Side-chain replacements in a nanobody against an LppX_LprAFG lipoprotein

The target was an LppX_LprAFG lipoprotein from Micromonosporaceae. Its binding site combined strands rich in hydrophobic side chains with neighbouring helices and loops, and included several charged residues.

Target sequence: MAGCTDPSTGGPSTSTTPTKTPTAELADAASRLKNDTFKMTMTIKIDTTDARLDGAMDPTQKIGAFTATTQRNGGTSTIEWRILDTVVYLKSSTPSLASNKDKPWRRVSPAEAGSLAEGFDGAKMANPLTQAVSVQRTSARHFTGTFSTAAVATALSLPTPSTSSGATTAPTVAFTADLDDQGRLTRYHLDVPRTKGGTYPLDLAYSDFGTPVTVQAPPAEQIAGTR

Starting nanobody sequence: EVQLVESGGGLVQPGGSLRLSCAASGFTFSKYAMSWVRQAPGKGLEWIGRIYSVSLTDYNPSLKSLVTISRDNSKNTLYLQMNSLRAEDTATYYCAKHELPPPLDLMDGEMDYWGQGTTVTVSS

In silico complex, binder last:
Amino acid sequence: MAGCTDPSTGGPSTSTTPTKTPTAELADAASRLKNDTFKMTMTIKIDTTDARLDGAMDPTQKIGAFTATTQRNGGTSTIEWRILDTVVYLKSSTPSLASNKDKPWRRVSPAEAGSLAEGFDGAKMANPLTQAVSVQRTSARHFTGTFSTAAVATALSLPTPSTSSGATTAPTVAFTADLDDQGRLTRYHLDVPRTKGGTYPLDLAYSDFGTPVTVQAPPAEQIAGTR
Amino acid sequence: EVQLVESGGGLVQPGGSLRLSCAASGFTFSKYAMSWVRQAPGKGLEWIGRIYSVSLTDYNPSLKSLVTISRDNSKNTLYLQMNSLRAEDTATYYCAKHELPPPLDLMDGEMDYWGQGTTVTVSS
């Protein structure tokens, strides 16, 4: 319509031809998580530990609620946390020796709260998608590719691997990603480099974009160090 | 490189108290969960407890009343306070770093680095 341009320079395209590279599509999907509400599931399997995190986050209001459940050596532990702007509450299934069974929630210090809220920035776990070494679309909504190991470690704030440890680290690590029909990231698999060499799989699912998130502080009588 | 150095071990009489320290370097200490683990002579490893990056603790139920784990992030130091020590508490005590970075540090991950240990002997 507006396409009175030089025919050799790519005037207006039909709507049937994608204009973004696969890399740009994934980078855009990752950046959308900073400004949208979502539910998420994260799973990790490392050696004998299976762990799962479920939650919902509104990064604009800085509110969220999460539960991490870990199975290790036949035991189960659970940590819940609630983010309410600058205040974070935690509850563990294995409370401290302080005999706080009637007060299972703890308010996190302001310094610790900032670190937790930053860690659940919706784009942080997906940030390596903006730095992919290679990206290949394998179907309409499925992508595969690789990240540099160093870039993943930097993006995820991992310790620098020590050369004195004798560990061998692959130069790149694999990922897969799925988008929905609106270009939003719905699934993401990442091989995260281990500090002792090799990788562990990290699987994420995102859903319920745009659904309002509500979070309430725990009842005051259940919070340690109050009343 | 990640380094963990335990100190404070030694000979203690039964009923005594002892505080062990673990000096950490080579990583951002405040971001990671840390554990204490012990090994009595001729026995396997026994997990004592863990302190998360947010100073939430959990303990081996059998030791819960006997120990307190704390951390001082400004000094990159992990502590183990032990009270009412008995002969069966004789062991080498190790500190260990958990592997998972934030925000995953609240998930119960594997321990990836260990110190060399400090020996506690409880004897009259």

Numbering runs sequentially along each chain, without an antibody scheme. The 124-residue binder initially laid CDR3 against the strands, with CDR2 alongside and CDR1 on the loop around target Pro159. All structures and binding changes were computed predictions, not experimental observations. Each variant was made from, and compared with, the best design so far, called the parent.

1. Relative to the parent, Met107Phe did not appreciably alter the predicted association with the target. In CDR3, methionine had rested against target Ile44, Ala51, Arg52 and Leu53. The ring kept Ala51 and Arg52 but exchanged the others for Ala68, apparently an even trade.

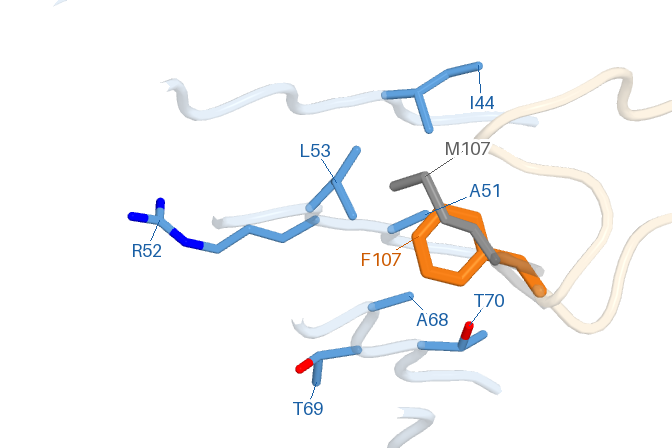
Met107Phe, with the old side chain gray, the new one orange, and target residues including Ile44, Ala51 and Ala68 blue. In every panel, a dashed line is a polar contact in that particular model; the discussion ignores those that don't recur across predictions.

2. Under Tyr52Asn + Asp108Ile, predicted binding was essentially unaffected. Asparagine in CDR2 only grazed target Ile79, where tyrosine had packed. Isoleucine in CDR3 lay against target Thr70 and Arg72 without the former backbone hydrogen bond and salt bridge, suggesting that both were dispensable here.

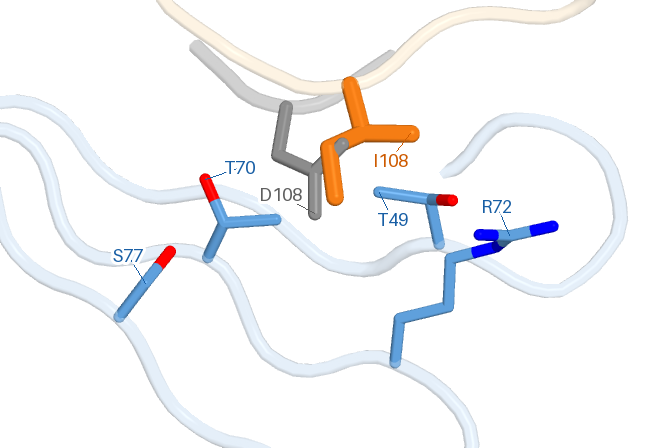
Asp108Ile beside target Thr70 and Arg72.

3. Against the parent, the Pro101Val + Glu110Asp variant tied on predicted affinity. Valine loosened CDR3's contact with target Leu158. Aspartate lost a hydrogen bond to target Thr48 but kept the salt bridge to Arg72 and added one to Arg194, so the shorter acid seemed an adequate substitute.

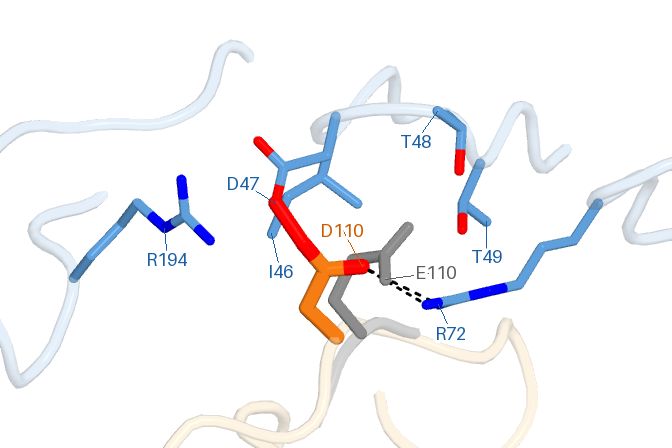
Glu110Asp with target Asp47, Arg72 and Arg194.

4. Glu99Asp + Leu104Asp was predicted to make the nanobody a looser binder than the parent. Binder position 99 kept its salt bridge to target Arg194, while position 104 left target Met42 for Phe120. Placing a carboxylate among hydrophobic residues was the likelier cost, although neither replacement was tested alone.

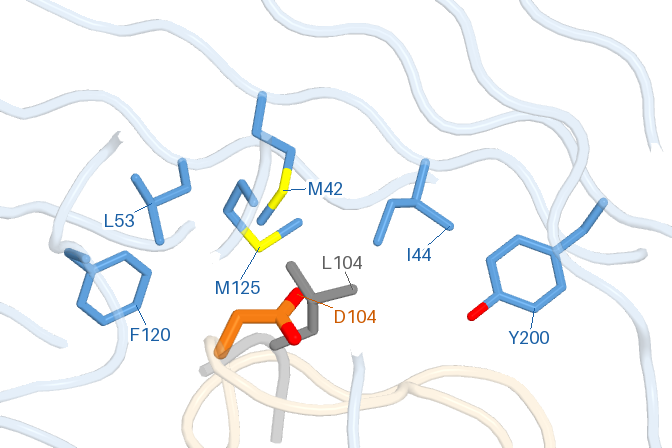
Leu104Asp among target Met42, Ile44 and Phe120.

5. Arg50Lys + Leu104Gln left the modelled association about where it was. Lysine in CDR2 removed a close approach between like charges at target Arg72, and glutamine lay against target Ile44 instead of Met42. A neutral amide may have been easier to accommodate than an acid, or the charge relief may have masked a cost.

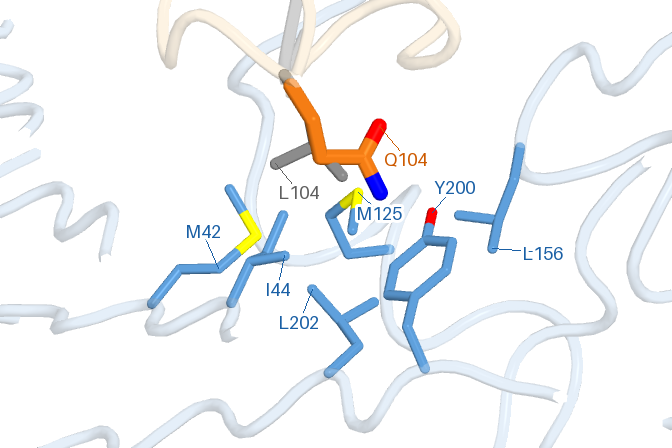
Leu104Gln near target Met42 and Ile44.

6. Under Pro103Met + Met111Glu, predicted binding was better, and this variant became the parent. Methionine at 103 kept proline's contacts with target Gly119 and Phe120 and also reached the hydrophobic Met42, Leu53 and Met125. Binder position 111 stayed peripheral, brushing target Lys196 instead of Arg72. The added packing may have helped, but the whole binder also shifted, and neither replacement could be credited alone.

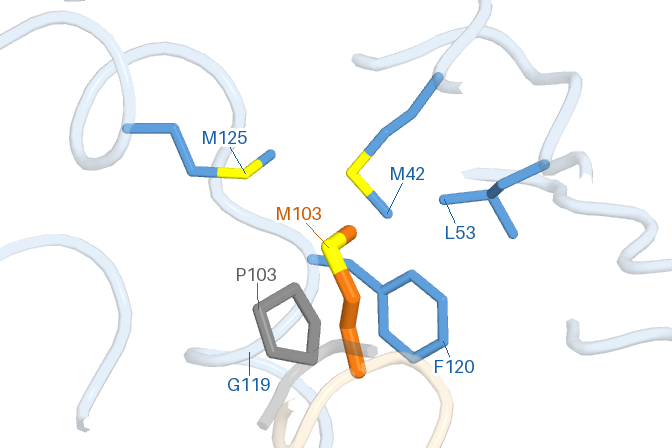
Pro103Met among target Met42, Leu53, Phe120 and Met125.

7. Against the new parent, Lys97Met + Leu104Gly lost on predicted affinity. Methionine settled onto target Pro159, which lysine had only skimmed, but glycine gave up leucine's packing against target Met42 and Ile44. An emptied hydrophobic space and a more flexible CDR3 plausibly outweighed the new contact.

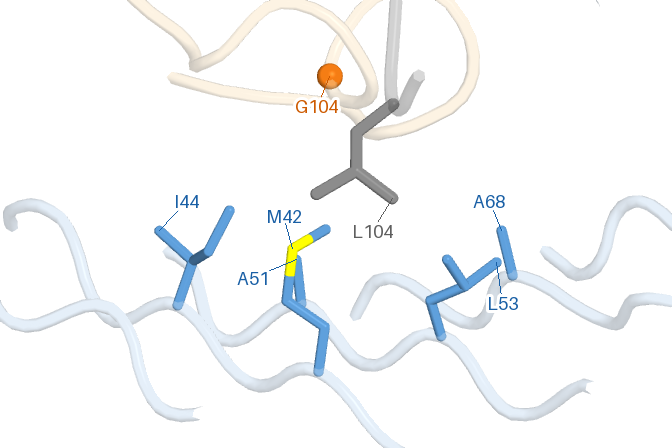
Leu104Gly beside target Met42, Ile44 and Ala51.

8. Gly26Met + Glu110Trp made for a looser binder in the prediction. In CDR1, methionine lost glycine's backbone hydrogen bond with target Thr160. Tryptophan packed against target Ile46 and Thr49 and ended an unfavorable approach to Asp47, but sacrificed the salt bridge to Arg72. Either polar loss could have been responsible.

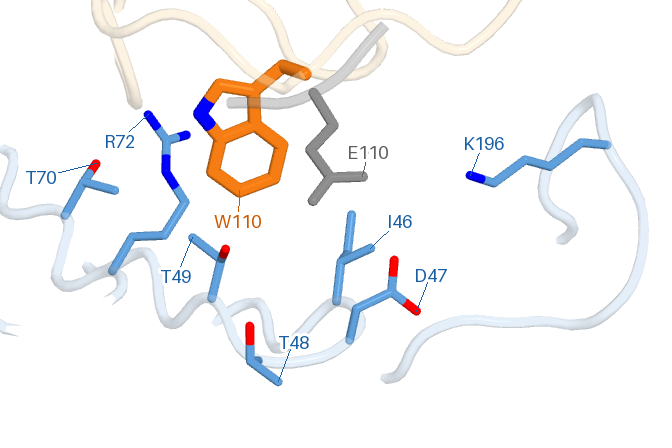
Glu110Trp with target Ile46, Thr49 and Arg72.

9. Relative to the parent, Thr28Pro strengthened the predicted association and was carried forward. Threonine in CDR1 had made no lasting contact, whereas proline rested on target Ser157. Elsewhere, binder Leu104 gained contact with target Ala51. The ring may have both supplied packing and steadied the CDR1 backbone.

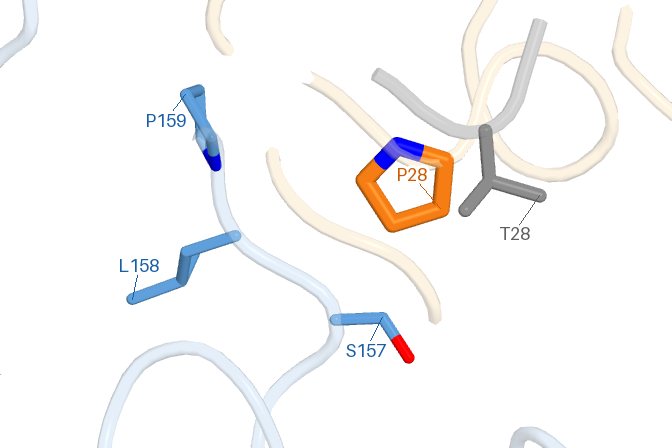
Thr28Pro beside target Ser157, Leu158 and Pro159.

10. Under Phe27Leu + Pro28Gly, computed binding was worse. Leucine still met target Pro159, as phenylalanine had, but glycine lost the contact with target Ser157, and binder Gly26 lost a hydrogen bond to target Thr160. This fitted a need for packing or stiffness at position 28, though the smaller residue at 27 could have contributed.

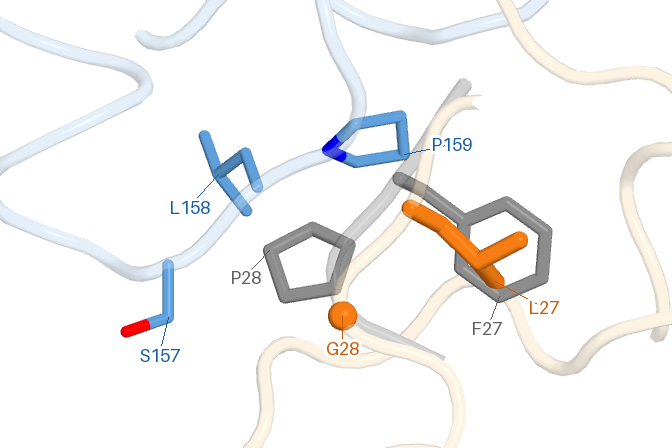
Phe27Leu + Pro28Gly along target Ser157, Leu158 and Pro159.

11. The Pro28Tyr variant tied with the parent on predicted affinity, so proline stayed. Tyrosine preserved the packing against target Ser157 and extended it to Leu158. Covering this loop therefore seemed to matter more than having proline in particular.

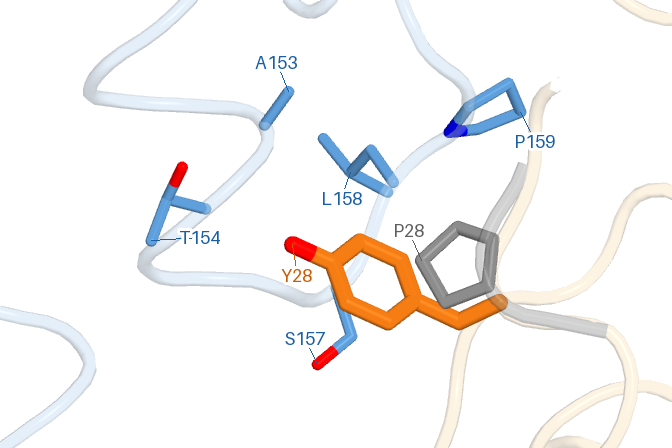
Pro28Tyr near target Ser157 and Leu158.

12. Met103Pro + Leu104Phe was predicted to give a tighter binder and became the parent. The restored proline kept target Met42, Leu53 and Phe120 while giving up Gly119 and Met125. Phenylalanine retained leucine's contacts with target Met42, Ile44 and Ala51 and added Arg52, Leu53 and Ala68. The aromatic ring probably covered the hydrophobic strands more fully, although its effect was not separated from proline's.

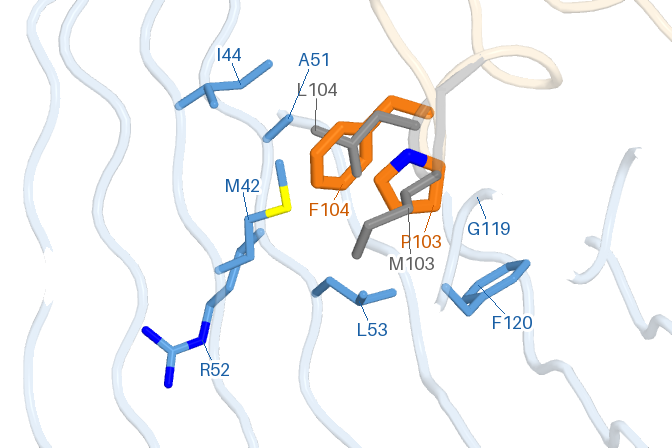
Met103Pro + Leu104Phe among target Met42, Ile44, Leu53 and Phe120.

13. Tyr32Ile + Tyr52Phe did not noticeably change the modelled association. The replacements removed hydrogen bonds from CDR1 to the backbone of target Ser157 and from CDR2 to target Ser96, while phenylalanine still lay against target Leu97. Those bonds apparently added little, perhaps because water could replace them.

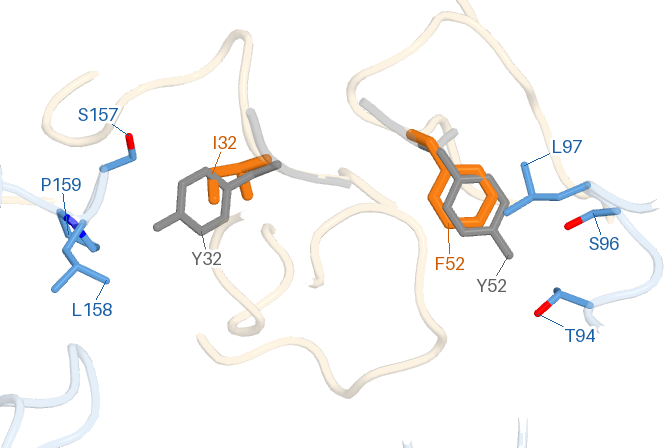
Tyr32Ile + Tyr52Phe with target Ser96, Leu97 and Ser157.

14. Under Leu106Val, predicted binding was much the same. The shorter CDR3 side chain stayed against target Trp81 and exchanged Leu97 for Ile79. Either branched hydrophobic residue seemed able to serve this patch.

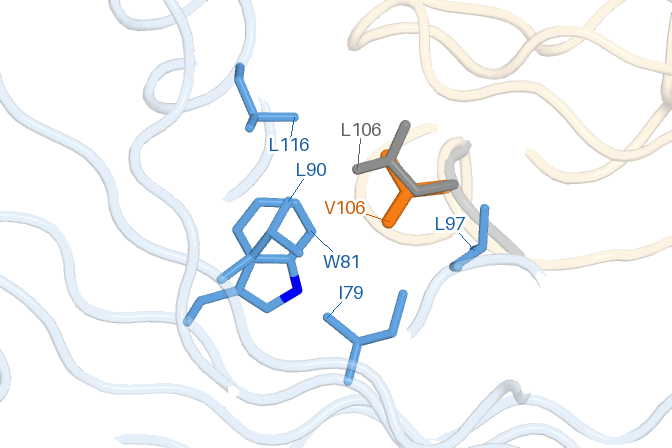
Leu106Val beside target Ile79, Trp81 and Leu97.

15. Against the parent, Gly109Trp tied on computed affinity. Glycine in CDR3 had only brushed target Arg72, whereas tryptophan spread across target Ile44, Ile46, Thr49 and Ala51. Binder Val54 and Ser55 meanwhile lost interactions with target Glu112, but the contacts did not clearly explain why so much new packing brought no gain.

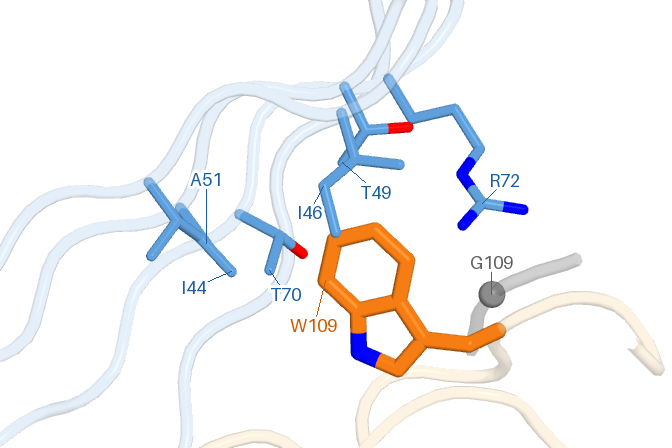
Gly109Trp with target Ile44, Ile46, Thr49 and Ala51.

16. Tyr52Val + Glu110Leu was predicted to make a far looser binder than the parent. Valine lost tyrosine's contacts with target Ser96 and Leu97, and leucine traded the salt bridge to target Arg72 for packing against Thr49. The binder's N-terminus also lost contacts. Since position 52 had tolerated other replacements, the missing charge at 110 was the stronger suspect, though valine may have added to the damage.

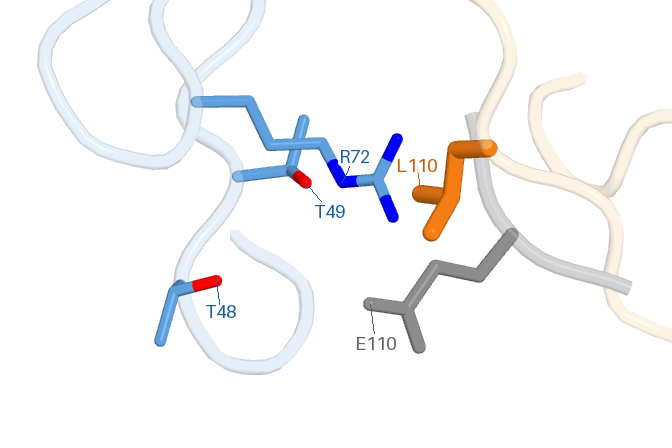
Glu110Leu near target Thr48, Thr49 and Arg72.

The best design overall was variant 12, which differed from the start by Thr28Pro + Leu104Phe + Met111Glu. It ranked far above the start in predicted binding, and its interface was modelled with confidence.

Final sequence: EVQLVESGGGLVQPGGSLRLSCAASGFPFSKYAMSWVRQAPGKGLEWIGRIYSVSLTDYNPSLKSLVTISRDNSKNTLYLQMNSLRAEDTATYYCAKHELPPPFDLMDGEEDYWGQGTTVTVSS

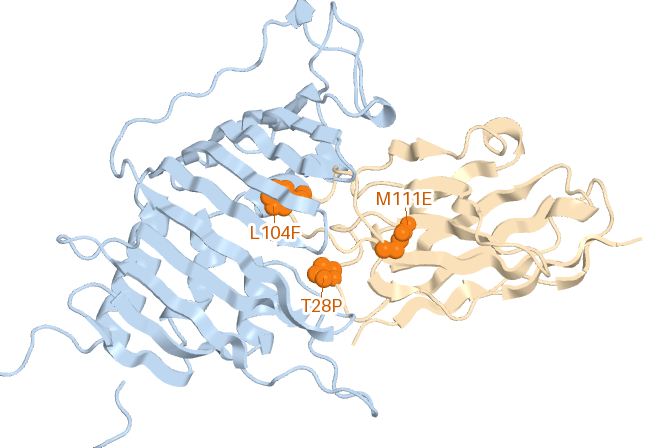
The final complex, with the target pale blue, the binder pale orange, and side chains that differ from the start as orange spheres.

The predictions favored a hydrophobic CDR3 core against the target's strands, with binder Pro103 and Phe104 together covering target Met42, Ile44, Leu53 and Phe120. Beside that core, they favored an acid at binder position 110 to pair with target Arg72, and accepted leucine or valine at 106 against target Trp81. In CDR1, they favored proline or tyrosine at 28 against target Ser157, with binder Gly26 hydrogen-bonded to target Thr160. Binder Glu111 was retained, but its own contribution remained unknown. Extra aromatic bulk at binder positions 107 and 109 brought no predicted benefit. On the evidence of paired replacements, the choices to avoid were aspartate or glycine at 104, glycine at 28, and a hydrophobic residue in place of the acid at 110.